A binder for this site must cover greasy leucines and alanines on a helical surface while accommodating the charged glutamates and arginines among them. The target is a DUF3572 family protein from an unclassified Thermopetrobacter, possibly a single domain of it.

Target sequence: MGAGMKHKGMPDAEVSAALALRALEWLLRDDGRRERFMAMTGCGPEDLRAAAEAPWLLVAVLDYLLGDESLLLAFCADCDIAPDMPRLAHLRLTRS

Starting 88-residue minibinder: QKLIFEIEKLSNGKYELKVYLEDENPEIGVFEFEKKKGGKYKIKFEYNGKEYEITVEANDEQLPLVLEKAATYIKVLFLVDKFEKDNQ

Computed backbone of the complex, before any changes:
């Protein structure tokens, strides 16, 4: 009896965190995206190194993407992610 | 430039994950992870002389998620080190 999000579209907490971490990676791969993200969020290198265990940062990544539709869509296209998944992941992570 | 991930199941029930750059480098690191009681996986690895450990809540059908999260985290660490070196 699987209740996972692998085939239903609504992610659980671990899927949501993994998506946010993947979005962070994507932001960091391009110097321009990285610099703007770090400037807008105030994140430094040590924050980024702790990202997997930093819910506030994972939420901040998704907040950042959700505030810029063209950037959000670029992420989804590059990583082959359904366009509504970042919003659903953000919802899941902000409910605790 | 791509990171290559190779996984092997060890006889003691743990998994070993090897990470290296596609075209040039020896292994960046070797990681162990194992299933813990209660639907959790523990992932331990060493990167740049520091030891990292994360726990992922996942059932057996979600093993790909565990691997993806570990691989992504390693990529983040690599990218942070790279841009810090490039900015020196």
């Amino acid at each position: 009896m699987g209740a996972g999000m692998k085939h239903k579209g609504m992610p659980d907490a671990e899927v949501s965190a993994a998506l946010a971490l993947r979005a962070l990676e994507w932001l960091l791969r391009d110097d321009g995206r990285r610099e703007r993200f770090m400037a807008m969020t105030g994140c430094g290198p040590e924050d980024l190194r702790a990202a997997a265990e930093a819910p506030w940062l994972l939420v901040a990544v998704l907040d950042y993407l959700l505030g810029d539709e063209s950037l959000l869509l670029a992420f989804c296209a590059d990583c082959d992610i359904a366009p509504d998944m970042p919003r659903l992941a953000h919802l899941r992570l902000t409910r605790s | 430039q791509k990171l290559i991930f190779e996984i092997e199941k060890l006889s003691n029930g743990k998994y070993e994950l090897k990470v290296y750059l596609e075209d040039e480098n020896p292994e960046i690191g070797v990681f162990e992870f194992e299933k813990k009681k209660g639907g959790k996986y523990k992932i331990k690895f060493e990167y740049n002389g520091k030891e990292y450990e994360i726990t992922v809540e996942a059932n057996d059908e979600q093993l790909p998620l565990v691997l993806e999260k570990a691989a992504t985290y390693i990529k983040v660490l690599f990218l942070v080190d790279k841009f810090e070196k490039d900015n020196q």

Every structure and binding outcome here is computed, not measured. Substitutions are always in the binder, and each design is compared with the template, the best design so far, which alone is carried forward.

Q: Does Y to V at position 73, with V to I at position 76, tighten binding?

A: No, predicted binding is about as tight. In the binder's helix, V73 gives up tyrosine's hydrogen bond to the backbone of target R49, while the larger I76 reaches target L28. Loss and gain may offset each other.

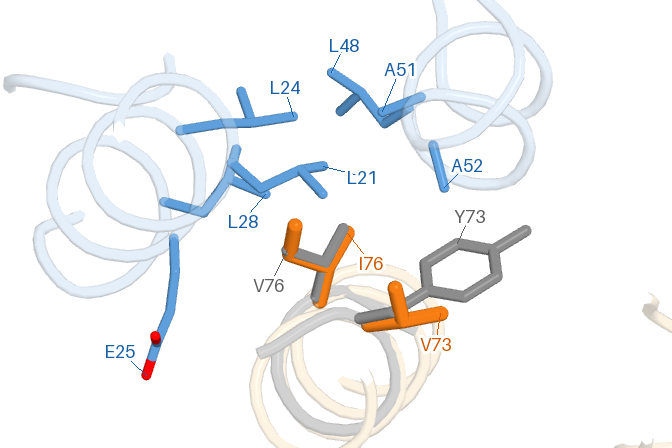
Positions 73 (Y to V) and 76 (V to I) near target L21, L28 and A52, with old side chains gray, new ones orange and target residues blue. Throughout, dashed lines are the polar contacts of just the one model drawn; the discussion ignores those that don't recur across predictions.

Q: How do I to F at position 54, T to A at 72 and F to Y at 83 change binding?

A: They leave predicted binding as is. F54, on a strand, adds contact with target A52, while in the helix A72 loses target R22 and Y83 loses target L48.

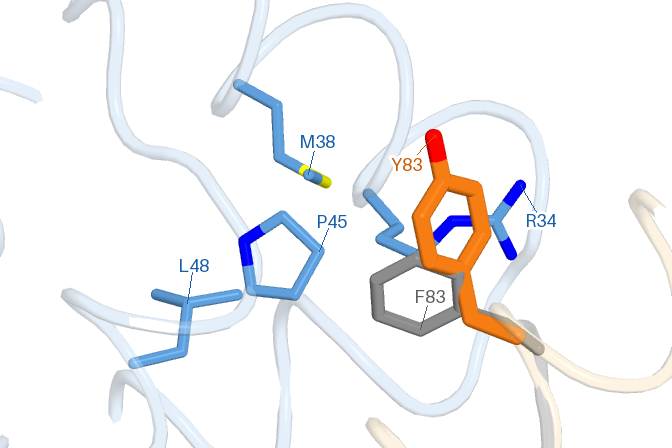
F to Y at position 83, with target R34, M38, P45 and L48.

Q: Do Y to F at position 52, E to K at 57 and L to K at 79 improve or worsen binding?

A: Neither; the prediction looks neutral. F52 stays peripheral. K57 removes a like-charge pairing with target E14 but loses a backbone hydrogen bond to it. K79 still lies against target L28 and R29 and adds a salt bridge to E25.

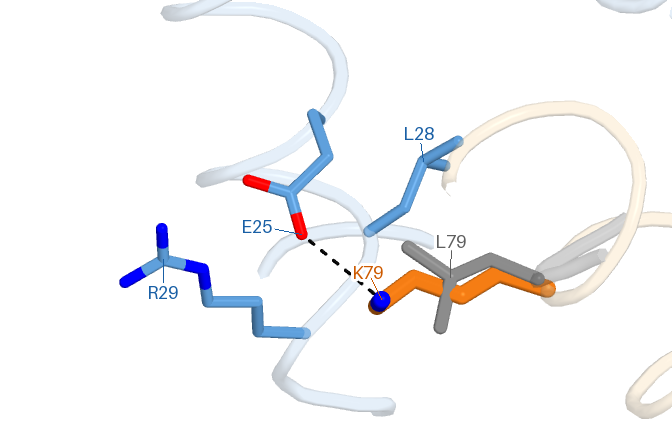
L to K at position 79, with target E25, L28 and R29.

Q: Is binding tighter with Q to S at position 1 and V to L at 66?

A: No, it is modelled as much the same. Neither position touches the target consistently, before or after.

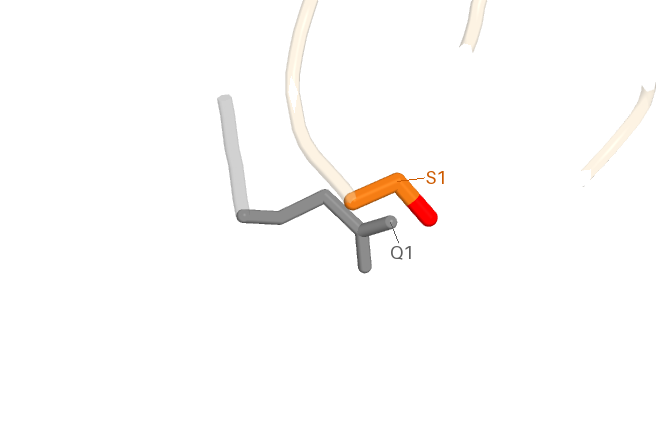
Q to S at position 1, with no target residue close enough to draw.

Q: What do Y to F at position 52 and D to N at 81 do to binding?

A: Computed binding holds steady. F52 sits clear of the target, and N81 replaces a salt bridge to target R49 with a hydrogen bond, so the charge seems dispensable.

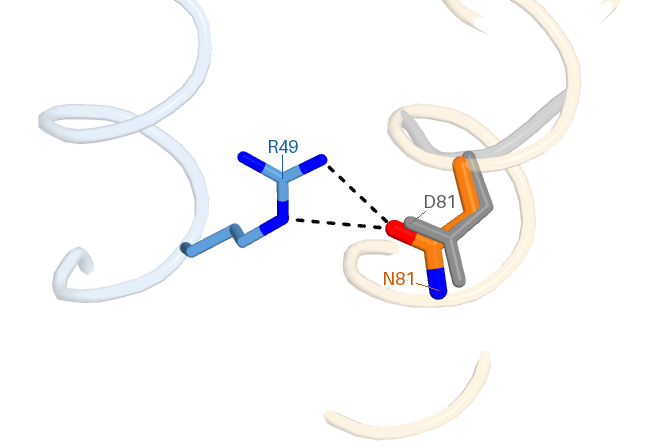
D to N at position 81, with target R49.

Q: Do I to H at position 54 and V to K at 56 help or hurt?

A: Neither, by prediction. H54 gains a hydrogen bond to target E53, but K56 and its strand neighbour E57 both lose target E14.

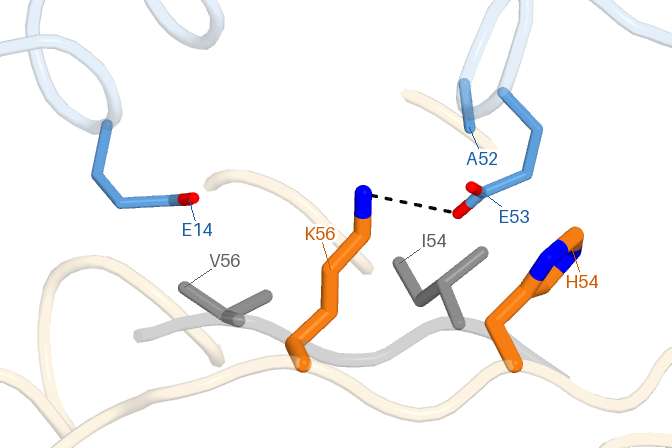
Positions 54 (I to H) and 56 (V to K), with target E14, A52 and E53.

Q: Do E to Y at position 53, Q to N at 62 and K to N at 69 strengthen binding?

A: No, expected strength is similar. Y53 only grazes the target. N69 trades a salt bridge to target E14 for contact with A18, while the loop's N62 shifts its hydrogen bond from target D12 to E14, perhaps compensating.

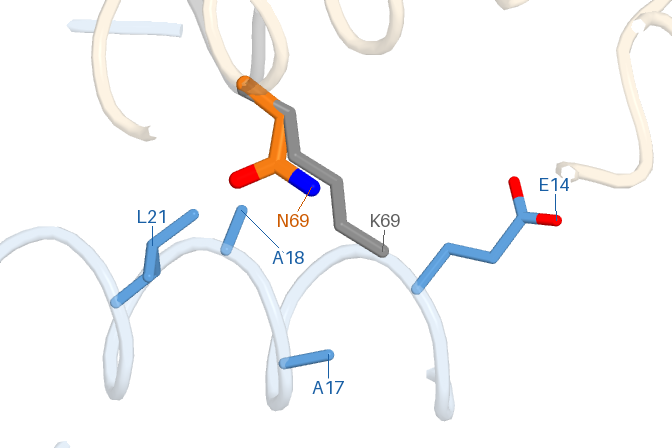
K to N at position 69, with target E14 and A18.

Q: How is binding affected by V to M at position 19 and I to F at 54?

A: They boost predicted binding, and this design becomes the template. F54 lies against target E53, as isoleucine did, and M19 makes no lasting target contact. Elsewhere, binder F5 meets target R29 and K69 meets A18. The contacts do not clearly explain the gain, and neither substitution is tested alone.

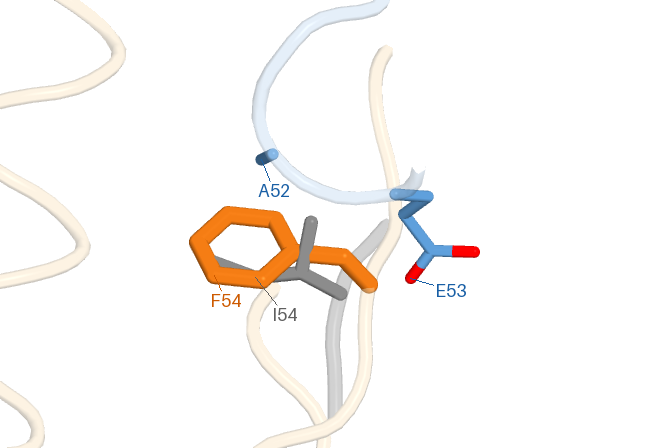
I to F at position 54, with target A52 and E53.

Q: Is binding better or worse with L to T at position 65 and V to L at 66?

A: Neither; the models look neutral. The smaller T65 keeps leucine's contacts with target E14 and V15, and L66 merely brushes E14.

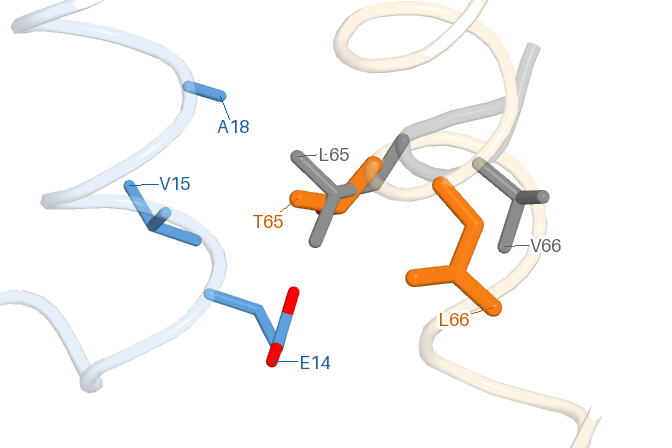
Positions 65 (L to T) and 66 (V to L), with target E14, V15 and A18.

Q: Do L to D at position 3 and L to Y at 77 give a tighter grip?

A: No, the predicted grip is comparable. D3 forms a salt bridge with target R29, though binder F5 loses that arginine. Y77 rests against target R49, as leucine did.

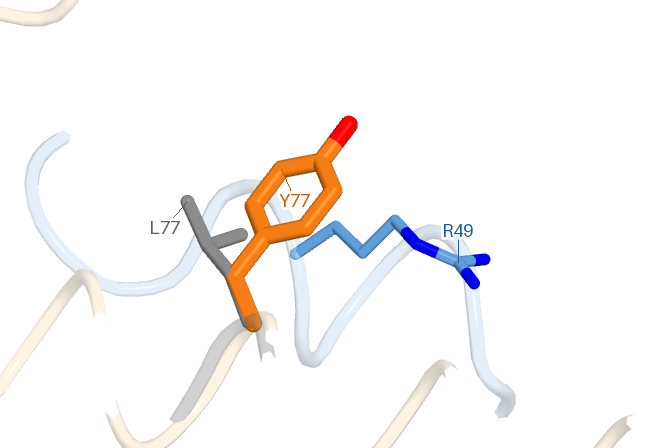
L to Y at position 77, with target R49.

Q: How do Q to E at position 62, L to F at 79 and V to K at 80 change binding?

A: They erode predicted binding severely, leaving no reliable bound arrangement. In the template, L79 covers target L28 and R29, and V80 nestles among target P45, L48 and R49. Forcing a charged lysine into that largely greasy spot beside an arginine is a plausible cause, but the substitutions are not separated.

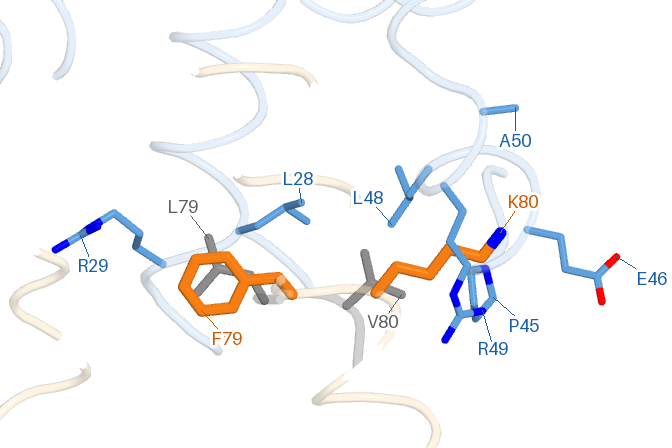
Positions 79 (L to F) and 80 (V to K) laid onto the template's pose, with target L28, P45, L48 and R49.

Q: Do E to R at position 57, L to M at 65 and F to I at 83 improve or worsen binding?

A: Neither, according to the prediction. R57 keeps the hydrogen bond to target E14, which comes from the backbone and needs no particular side chain. M65 makes only glancing contact, and I83 keeps target R34 but loses M38 and P45.

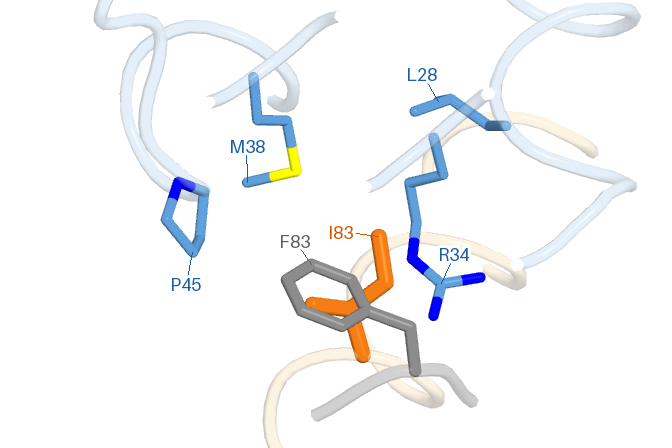
F to I at position 83, with target R34, M38 and P45.

Q: Does the design with L to W at position 65 and T to Y at 72 bind more tightly?

A: No, less tightly in the models. W65 leaves target E14 and reaches G2, G4 and M5, while Y72 adds contact with target E25 and a hydrogen bond to R22. Despite these new contacts, the bulky rings may disturb the seating of the helix.

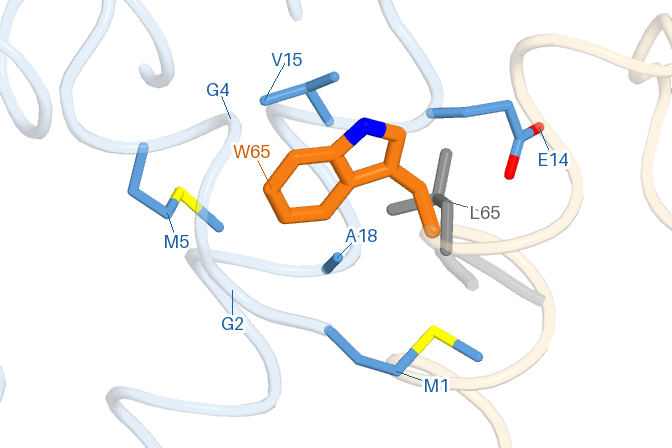
L to W at position 65, with target G2, G4, M5 and V15.

Q: What happens to binding with Y to P at position 73 and F to L at 83?

A: Predicted binding falls sharply. P73 loses the hydrogen bond to target R49, and L83 loses target P45. Earlier designs tolerate both losses separately, so the likelier cause is proline, which lacks a backbone NH and may distort the helix.

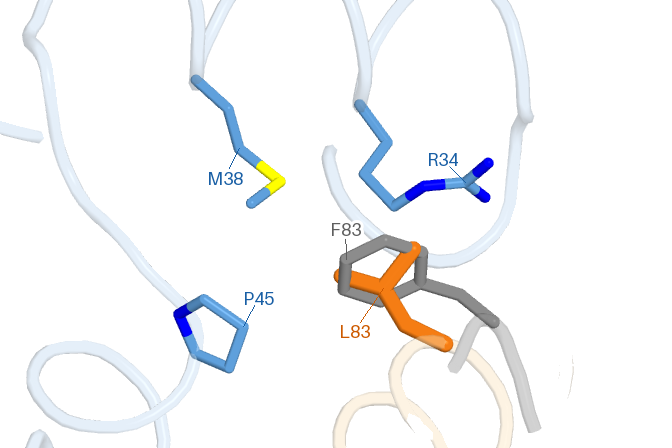
F to L at position 83, with target R34, M38 and P45.

Q: Do F to W at position 5 and F to S at 83 help or harm binding?

A: They worsen it, by prediction. W5 loses target R29, and S83 keeps only target R34. I83 has the same reduced reach without penalty, so serine's small, polar side chain or the tryptophan may be responsible.

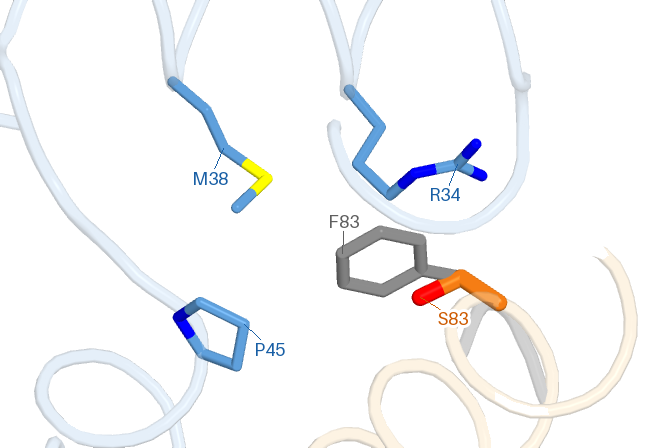
F to S at position 83, with target R34, M38 and P45.

Q: Is binding tighter with K to N at position 69 and L to E at 77?

A: No, it is predicted to be weaker. N69 loses the salt bridge to target E14, and E77 touches target R49 without forming one. N69 is tolerated earlier, which casts suspicion on E77, although that design also has N62 to meet target E14.

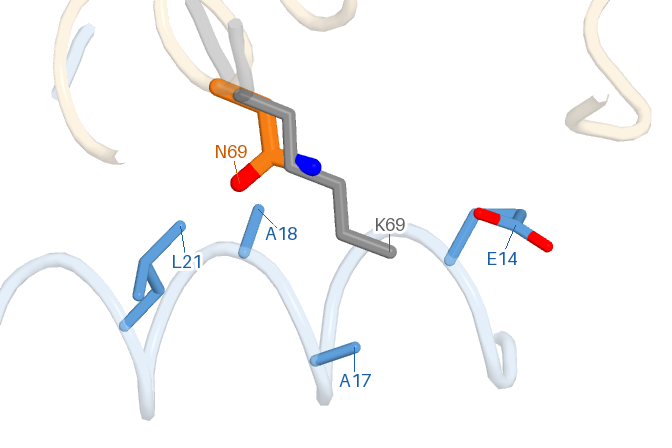
K to N at position 69, with target E14 and A18.

Q: How do Y to V at position 73, V to I at 76 and F to Y at 83 change binding?

A: They boost predicted binding, making this design the template. V73 gives up target R49 but lies against L21 and A52, which suit a nonpolar side chain. I76 and Y83 keep their predecessors' partners. Elsewhere, binder F54 gains target A52, and K69 hydrogen-bonds to the backbone of target E14. All these substitutions appear earlier in neutral designs, so the gain probably depends on the combination or the template.

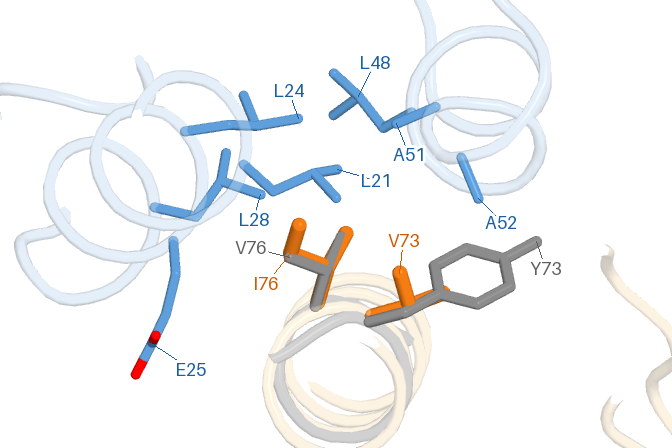
Positions 73 (Y to V) and 76 (V to I), with target L21, L24, L28 and A52.

That design is the best overall, with a confidently modelled interface and far better predicted binding than the start. It carries M19, F54, V73, I76 and Y83.

Final sequence: QKLIFEIEKLSNGKYELKMYLEDENPEIGVFEFEKKKGGKYKIKFEYNGKEYEFTVEANDEQLPLVLEKAATVIKILFLVDKYEKDNQ

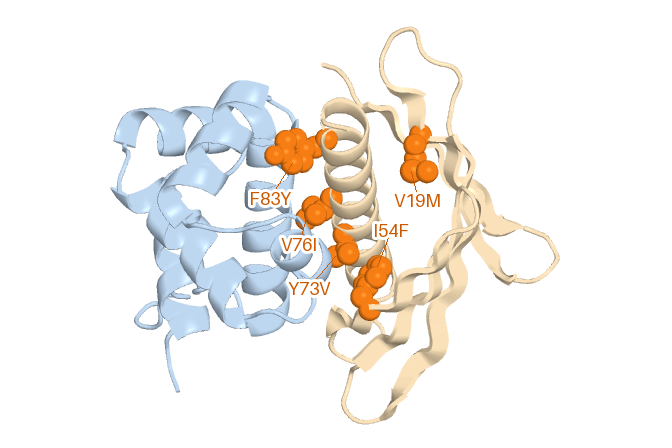
The final complex, with the target pale blue, the binder pale orange and side chains that differ from the start as orange spheres.

The predictions favor an unbroken helix with compact nonpolar side chains at binder positions 73, 76 and 80, covering target L21, L24, L28, P45, L48 and A52. Leucines at 77 and 79 lie against target R49 and R29, though tyrosine and lysine, respectively, are tolerated. An aromatic ring at 83 spans target R34, M38 and P45, and another at 54 meets A52. Around this core, binder K69 meets target E14, K75 pairs with E25, and D81 and E84 pair with R49, although extra salt bridges bring no evident gain.

The predictions disfavor proline at 73, lysine at 80, large rings at both 65 and 72, serine at 83 and glutamate at 77. Each warning is an inference, because each comes from a design with several substitutions.